# Nanobody mutations at the surface of PilT

The target is the twitching motility protein PilT: MVIVALDTNALMVPVELEIRIFEELELLLPSPEFVIPEPVLQELSSLKHGKGVASRAARVGLDLAKMRCKIIKTENAAADESFLELSYTSQIDYVVTNDLSLRDRLLGTGIPVVGVRGQNTLHIMEP

The starting nanobody, numbered sequentially along its chain, is: QVQLVESGGGLVQAGGSLRLSCAASGFTSSIIVYGWYRQAPGKEREFVAAIVSSDGSTYYADSVKGRFTISRDNAKNTVYLQMNSLKPEDTAVYYCAVRLRNGRRKPRGFDYWGQGTQVTVSS

Co-folded model of the target and the binder:
């Protein structure tokens, strides 16, 4: 069993890229349990009030977070910093993100990162 | 041989203070995180505090925040836990742990653990 944290954009992937992100992660990783830091929940909540596809993706992502993920409190209120905190305190095994800056920082903390390629493909980047 | 040696545990009255030390030796890879965990009888091991080698960032469990301080002596590869305002519920075996840059990381775990030091807080 592994603990997998998702960033805000990864939770919006089901709408934006028509990917079943949780099902794909269950195929890729051994018995994953999904988590998000509280700042990610707050980011989704603020994004849901906009217009267009991004707003709809955020509303769906928020519902998926509540249905599929455990919410973890963190000291850091910024989403990127909350993932580093969870890594350094050994609360997570993987992070799902396409943010290149966050990815590089997380690899530097010694945990692998899962990215989304086009055409519904996930890939693991090892530290 | 890699080794983590905790010291400084003991018996103390509620409201008192203790300082734990953890000396790290024999590591060939850089230590990127030092951590303190504790385990009370019949409970799971729980996170207490961590300090990041590169920038000195610290993290604390809610139950100890404001009372405990983690610090590090870069020159000695030693990490400390200053425990103030101790409560009976702080009674536990305290473990030092490290994460290595190129270690064989295990899921949700640090790479190496010490043997632990007992802290007992009487009421």
């Amino acid at each position: 069993m592994v603990i997998v944290a998702l960033d805000t954009n990864a939770l919006m992937v089901p709408v934006e890229l028509e990917i079943r992100i949780f099902e794909e992660l269950e195929l890729l990783l051994p018995s994953p349990e999904f988590v998000i830091p509280e700042p990610v929940l707050q980011e989704l909540s603020s994004l849901k009030h906009g217009k267009g596809v991004a707003s709809r993706a955020a509303r769906v992502g928020l519902d998926l977070a509540k249905m599929r993920c455990k919410i973890i409190k963190t000291e850091n209120a910024a989403a990127d910093e909350s993932f580093l905190e969870l890594s350094y305190t050994s609360q997570i095994d993987y992070v799902v993100t396409n943010d290149l800056s966050l990815r590089d920082r997380l690899l530097g903390t010694g945990i692998p990162v899962v990215g989304v390629r086009g055409q519904n493909t996930l890939h693991i980047m090892e530290p | 041989q890699v080794q983590l040696v905790e010291s400084g545990g003991g018996l103390v009255q509620a409201g008192g203070s203790l300082r734990l030390s953890c000396a790290a030796s024999g590591f060939t890879s850089s230590i990127i995180v030092y951590g303190w965990y504790r385990q009370a009888p019949g409970k799971e091991r729980e996170f207490v505090a961590a300090i990041v080698s590169s920038d000195g960032s610290t993290y604390y469990a809610d139950s100890v925040k404001g009372r405990f301080t983690i610090s590090r002596d870069n020159a000695k590869n030693t990490v400390y836990l200053q425990m103030n305002s101790l409560k009976p519920e702080d009674t536990a075996v305290y473990y030092c742990a490290v994460r290595l840059r190129n270690g064989r990381r295990k899921p949700r775990g640090f790479d190496y653990w010490g043997q632990g030091t007992q802290v007992t807080v009487s009421s």

All structures and binding outcomes here are computed predictions, and none comes from an experiment.

## The CDR3 loop

Problem: The binder's R104, in CDR3, has no lasting contact with the target. What does R104→G do?

Solution: Computed binding stays about level, and the starting design remains the running best. Glycine makes no lasting contact either, so this side chain seems to contribute little in the starting pose.

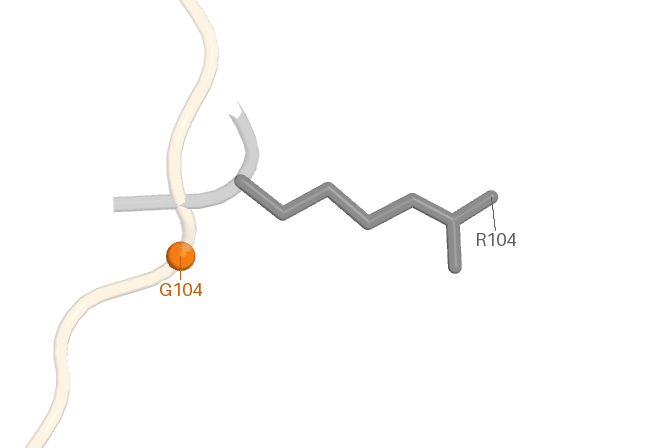
R104→G, with no target residue near enough to draw; close-ups show the old side chain gray, the new one orange and target residues blue. Throughout, dashed lines are the polar contacts of just the one model drawn; a bond that most other predictions lack is treated as absent in the text.

Problem: The binder's R105 forms a salt bridge with the target's D93 and rests against its I111. How does R105→I fare?

Solution: Computed binding goes up, and this mutant becomes the running best. Isoleucine has no stable contact, but the pose shifts. The binder's V33 moves from the target's Y88 to T109, while framework residues engage Y88: F47 by packing, Y37 by a hydrogen bond to its backbone. The binder's I32 leaves T109, and its V52 leaves Y88. The new seating may be worth more than the salt bridge.

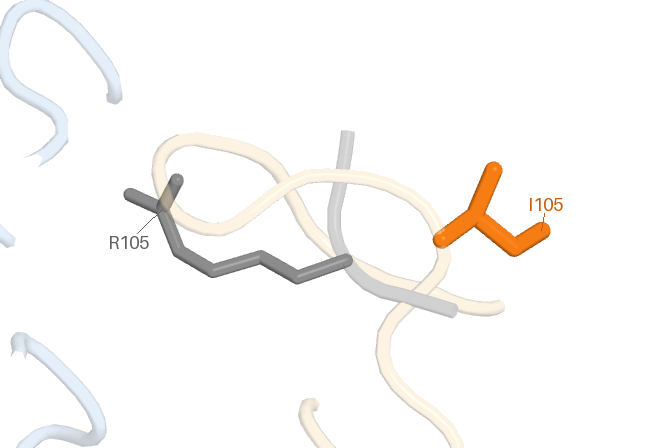
R105→I, with the old binder laid onto the new pose and no target residue near enough to draw.

Problem: The binder's P107 lies against the target's D93. What follows from P107→L?

Solution: Computed binding goes down sharply, so the running best keeps proline. The mutant has no reliable pose from which to read contacts. Proline restricts the backbone, and may hold CDR3 in a shape that leucine cannot maintain.

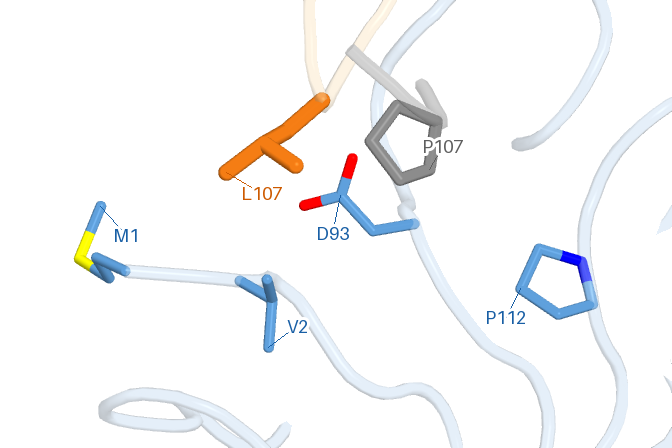
P107→L, shown with the target's M1, V2, D93 and P112.

Problem: The binder's R108 packs against the target's S90, I92 and D93, and holds D93 through a salt bridge and a backbone hydrogen bond. What happens with R108→S?

Solution: The mutation is dropped, because computed binding goes down a long way. The binder can no longer be placed with confidence. Serine lacks arginine's reach and positive charge, which probably anchor the loop beside the acidic D93.

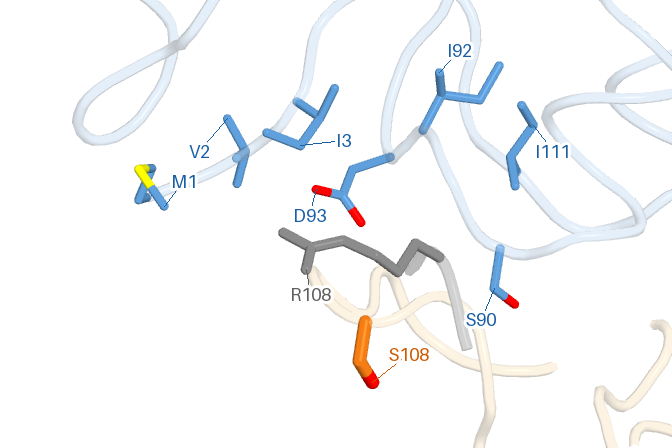
R108→S, shown with target residues including I3, S90, I92 and D93.

Problem: The binder's N102 makes no consistent contact with the target. Does N102→G matter?

Solution: Computed binding goes down steeply, and asparagine stays. No trustworthy pose emerges, and lost contacts cannot explain the result. One possibility is that glycine makes this stretch of CDR3 too flexible.

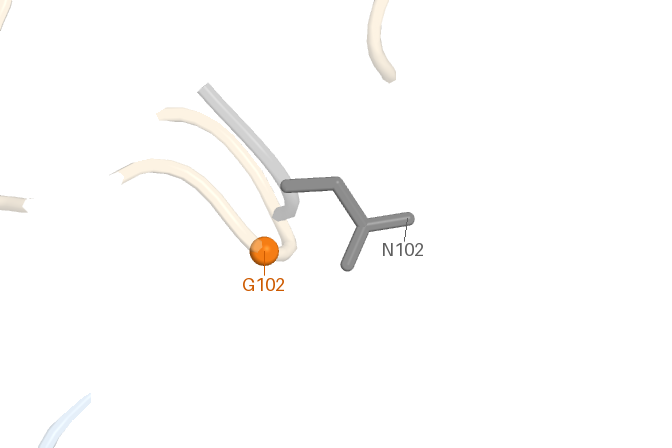
N102→G, with the mutant laid onto the earlier pose and no target residue near enough to draw.

Problem: The binder's K106 also lacks a lasting contact. What comes of K106→L?

Solution: Computed binding goes up greatly, making this mutant the running best. Leucine only grazes the target's M1, V2 and D93, which hardly accounts for so large a gain. An uncharged, greasy side chain may suit the nonpolar M1 and V2, or may help the loop settle.

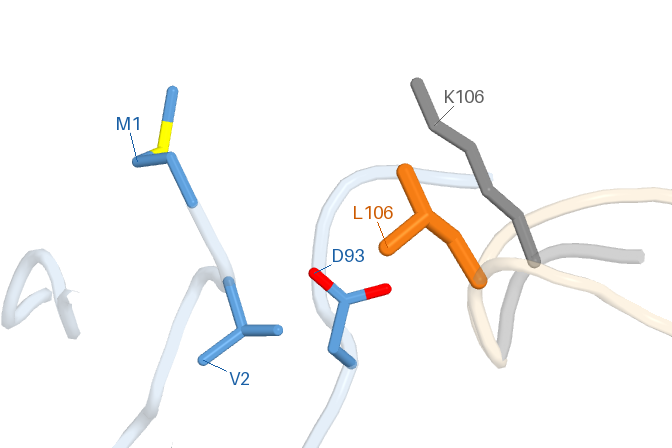
K106→L, shown with the target's M1, V2 and D93.

## CDR1 and the target's T109

Problem: The binder's V33, in CDR1, sits against T109 at the end of a target helix. What is the effect of V33→L?

Solution: We have a new running best, as computed binding goes up by a wide margin. Leucine still meets T109. Elsewhere, the binder's I32 now reaches the target's G110, and its P107 reaches the target's Y94 and I111. The slightly longer side chain probably seats the binder so that both loops fit better.

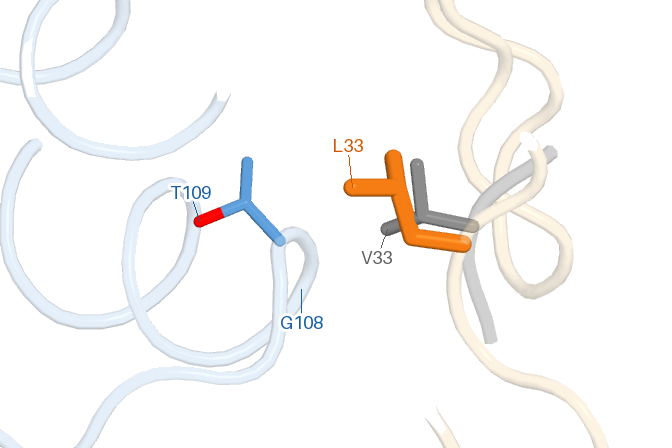
V33→L, shown with the target's G108 and T109.

## CDR3 beside the target's D93 and G110

Problem: The binder's R108 now packs against the target's I3, S90, I92 and D93, with backbone hydrogen bonds to S90 and D93 and a salt bridge to D93. How does R108→T compare?

Solution: Computed binding goes down heavily, and arginine is retained. Threonine keeps only the packing and backbone hydrogen bond with D93. Other binder residues move too: L33 trades the target's T109 for Y88, R104 loses a hydrogen bond to G110, and P107 leaves D93. New contacts from the binder's I32 and R99 do not compensate. The backbone bond is apparently insufficient without the long, charged side chain.

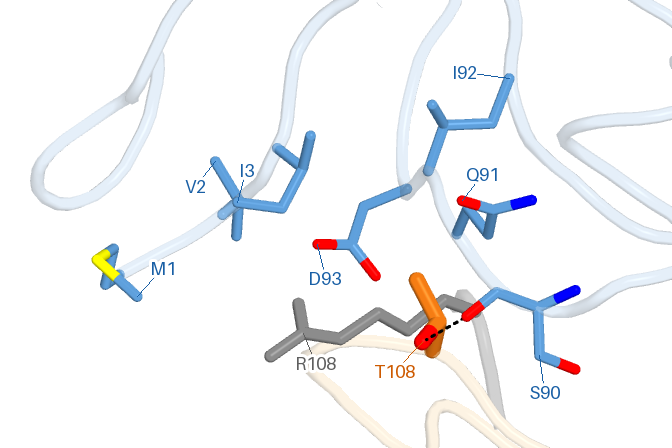
R108→T, shown with target residues including I3, S90, I92 and D93.

Problem: Take the same binder arginine, with its hold on the target's D93 and the surrounding residues. What about R108→H?

Solution: Computed binding goes down, leaving the running best unchanged. Histidine keeps no stable contact, and the binder's L33, R104 and P107 slip as they do with threonine. Being shorter and mostly uncharged, histidine is probably a poor partner for D93. All the substitutions here suggest that reach and charge matter together.

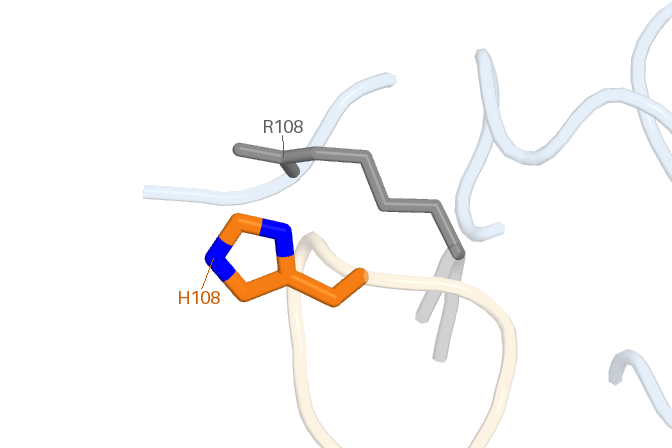
R108→H, with the old binder laid onto the new pose and no target residue near enough to draw.

Problem: In the running best, the binder's R104 hydrogen-bonds to the backbone of the target's G110. Where does R104→Y lead?

Solution: With tyrosine, computed binding goes down, so R104 stays. The ring finds no lasting contact, and the binder's P107 loses the target's Y94. Losing the G110 bond is a likely cause. Glycine was tolerated in the starting design, where that bond was absent, so a residue's value may depend on the pose.

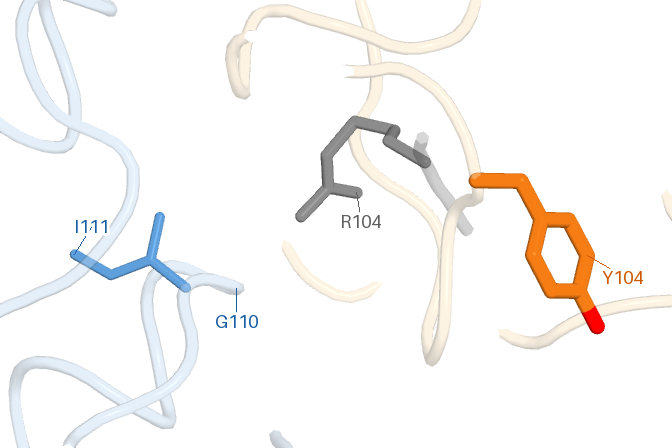
R104→Y, shown with the target's G110 and I111.

## CDR2 and the target's helices

Problem: The binder's V52, in CDR2, touches the target's G108. What does V52→L bring?

Solution: Computed binding goes down substantially, and valine is kept. Leucine meets the target's T109 instead. The binder's I32 and R99 gain contacts with T109 and G110 respectively, but its Y59 loses the target's L84. Glycine allows a close approach, and the longer leucine may push CDR2 away from that snug fit.

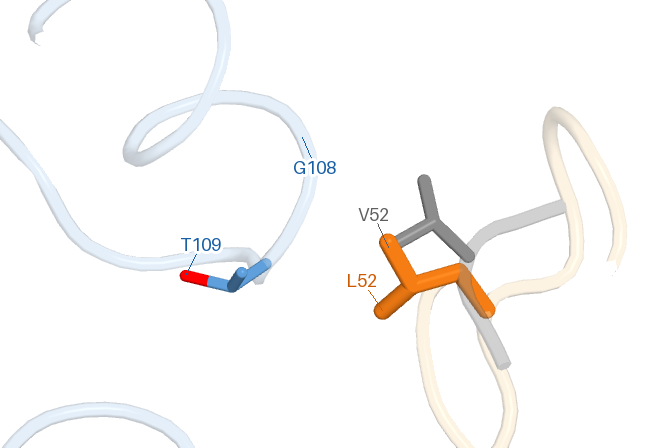
V52→L, shown with the target's G108 and T109.

Problem: The binder's Y59 lies on L84 and Y88, along a target helix. What results from Y59→W?

Solution: Computed binding goes down by a large amount, so the mutant is set aside. Tryptophan keeps both partners and adds the target's T109. However, the binder's L33 loses T109, its R104 loses G110, and its P107 loses D93. The larger ring probably crowds the site and unsettles the other loops.

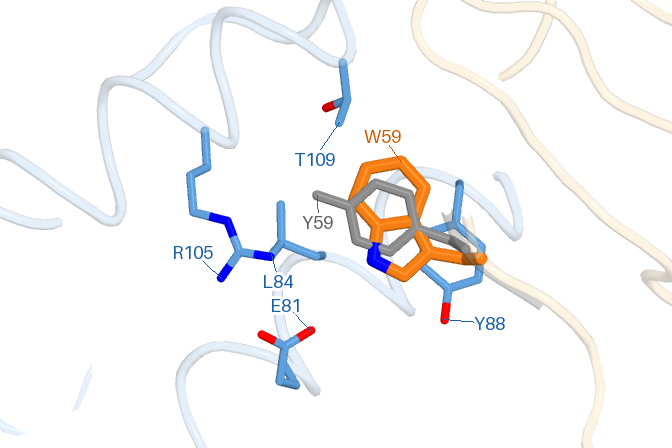
Y59→W, shown with the target's E81, L84, Y88, R105 and T109.

Problem: The binder's S53 has no persistent partner on the target. Does S53→A make a difference?

Solution: Computed binding barely moves, and the running best stands. Alanine has no persistent partner either, though the binder's R99 picks up the target's G110. The serine hydroxyl appears dispensable.

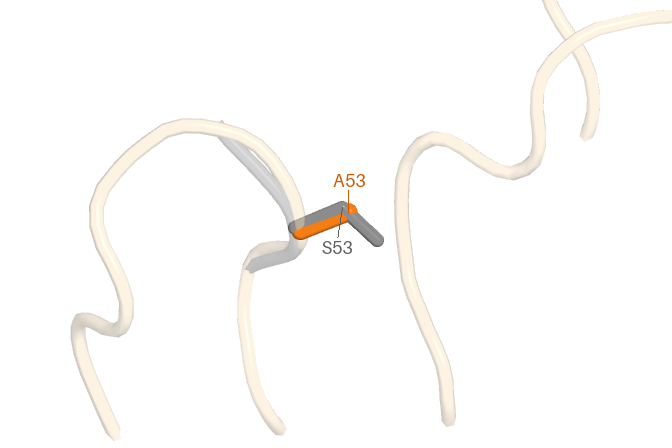
S53→A, with no target residue near enough to draw.

## CDR3 and CDR1 near the target's C terminus

Problem: The binder's N102 is still without a stable target contact. How does N102→L turn out?

Solution: Computed binding is essentially unchanged, and the mutation is not carried forward. Leucine makes no stable contact, and the binder's P107 loses the target's Y94. Since leucine is tolerated here and glycine was not in an earlier design, backbone restraint may matter more than asparagine's polar group.

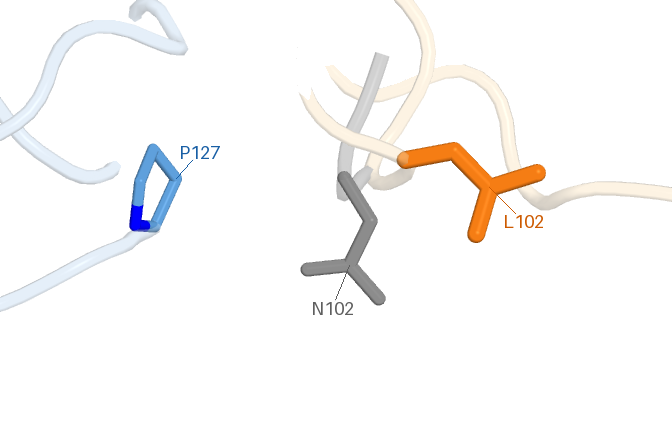
N102→L, shown with the target's P127.

Problem: The binder's I32, in CDR1, rests on the target's G110. What is the outcome of I32→F?

Solution: Computed binding goes down, and isoleucine remains. Phenylalanine spreads over the target's T109, G110 and P127, but the binder's L33 moves from T109 to Y88, and its P107 loses the target's I111. The ring seems to gain its contacts by displacing better ones.

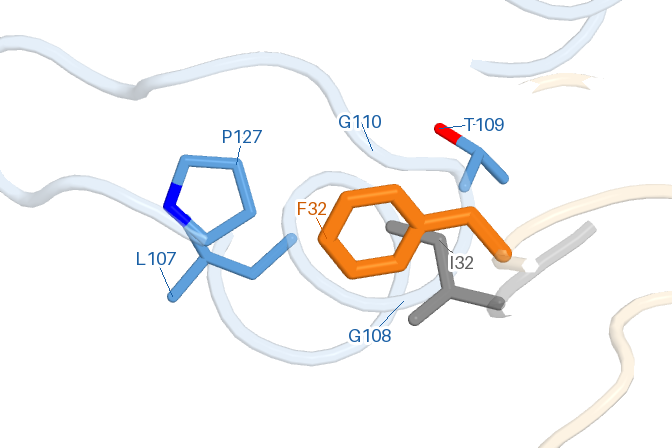
I32→F, shown with the target's L107, G108, T109, G110 and P127.

## What PilT wants from a binder

The best design overall carries R105→I, K106→L and V33→L. Its computed binding is far above that of the start, and its interface is predicted with confidence.

Its sequence is: QVQLVESGGGLVQAGGSLRLSCAASGFTSSIILYGWYRQAPGKEREFVAAIVSSDGSTYYADSVKGRFTISRDNAKNTVYLQMNSLKPEDTAVYYCAVRLRNGRILPRGFDYWGQGTQVTVSS

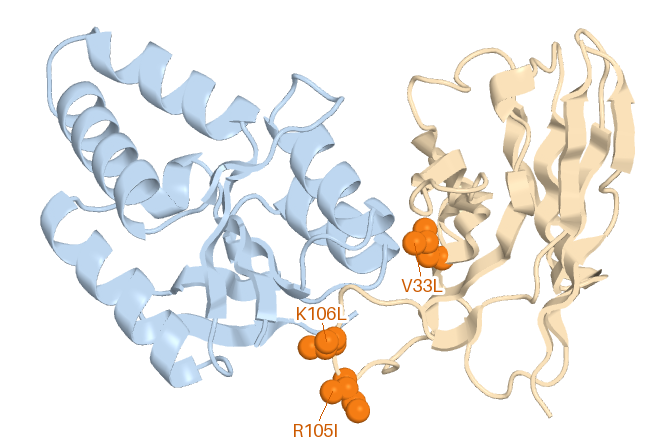
The whole final complex, with the target pale blue, the binder pale orange and side chains that differ from the start as orange spheres.

Around the target's D93, the predictions favor a long, positive side chain at binder position 108, where arginine pairs with the acid and packs against I3, S90 and I92. They favor proline at binder position 107, lying on the target's D93, Y94, I111 and P112, and uncharged, hydrophobic residues at binder positions 105 and 106, although these make little direct contact.

Along the target's G108, T109 and G110, they favor aliphatic side chains of closely matched size: the binder's V52, L33 and I32, respectively. The binder's R104 hydrogen-bonds to the backbone of G110, and its R99 to the backbones of S87 and T109. On the target helix bearing L84, Y88 and T89, the modelled interface uses the binder's aromatic Y59, F47 and Y37, though only Y59 was varied.

The predictions argue against replacing the binder's R108 or P107, putting glycine at 102 or tyrosine at 104, and adding bulk at 32, 52 or 59. On this surface, a larger side chain that touches more of the target can still lower computed binding when its neighbors lose their places.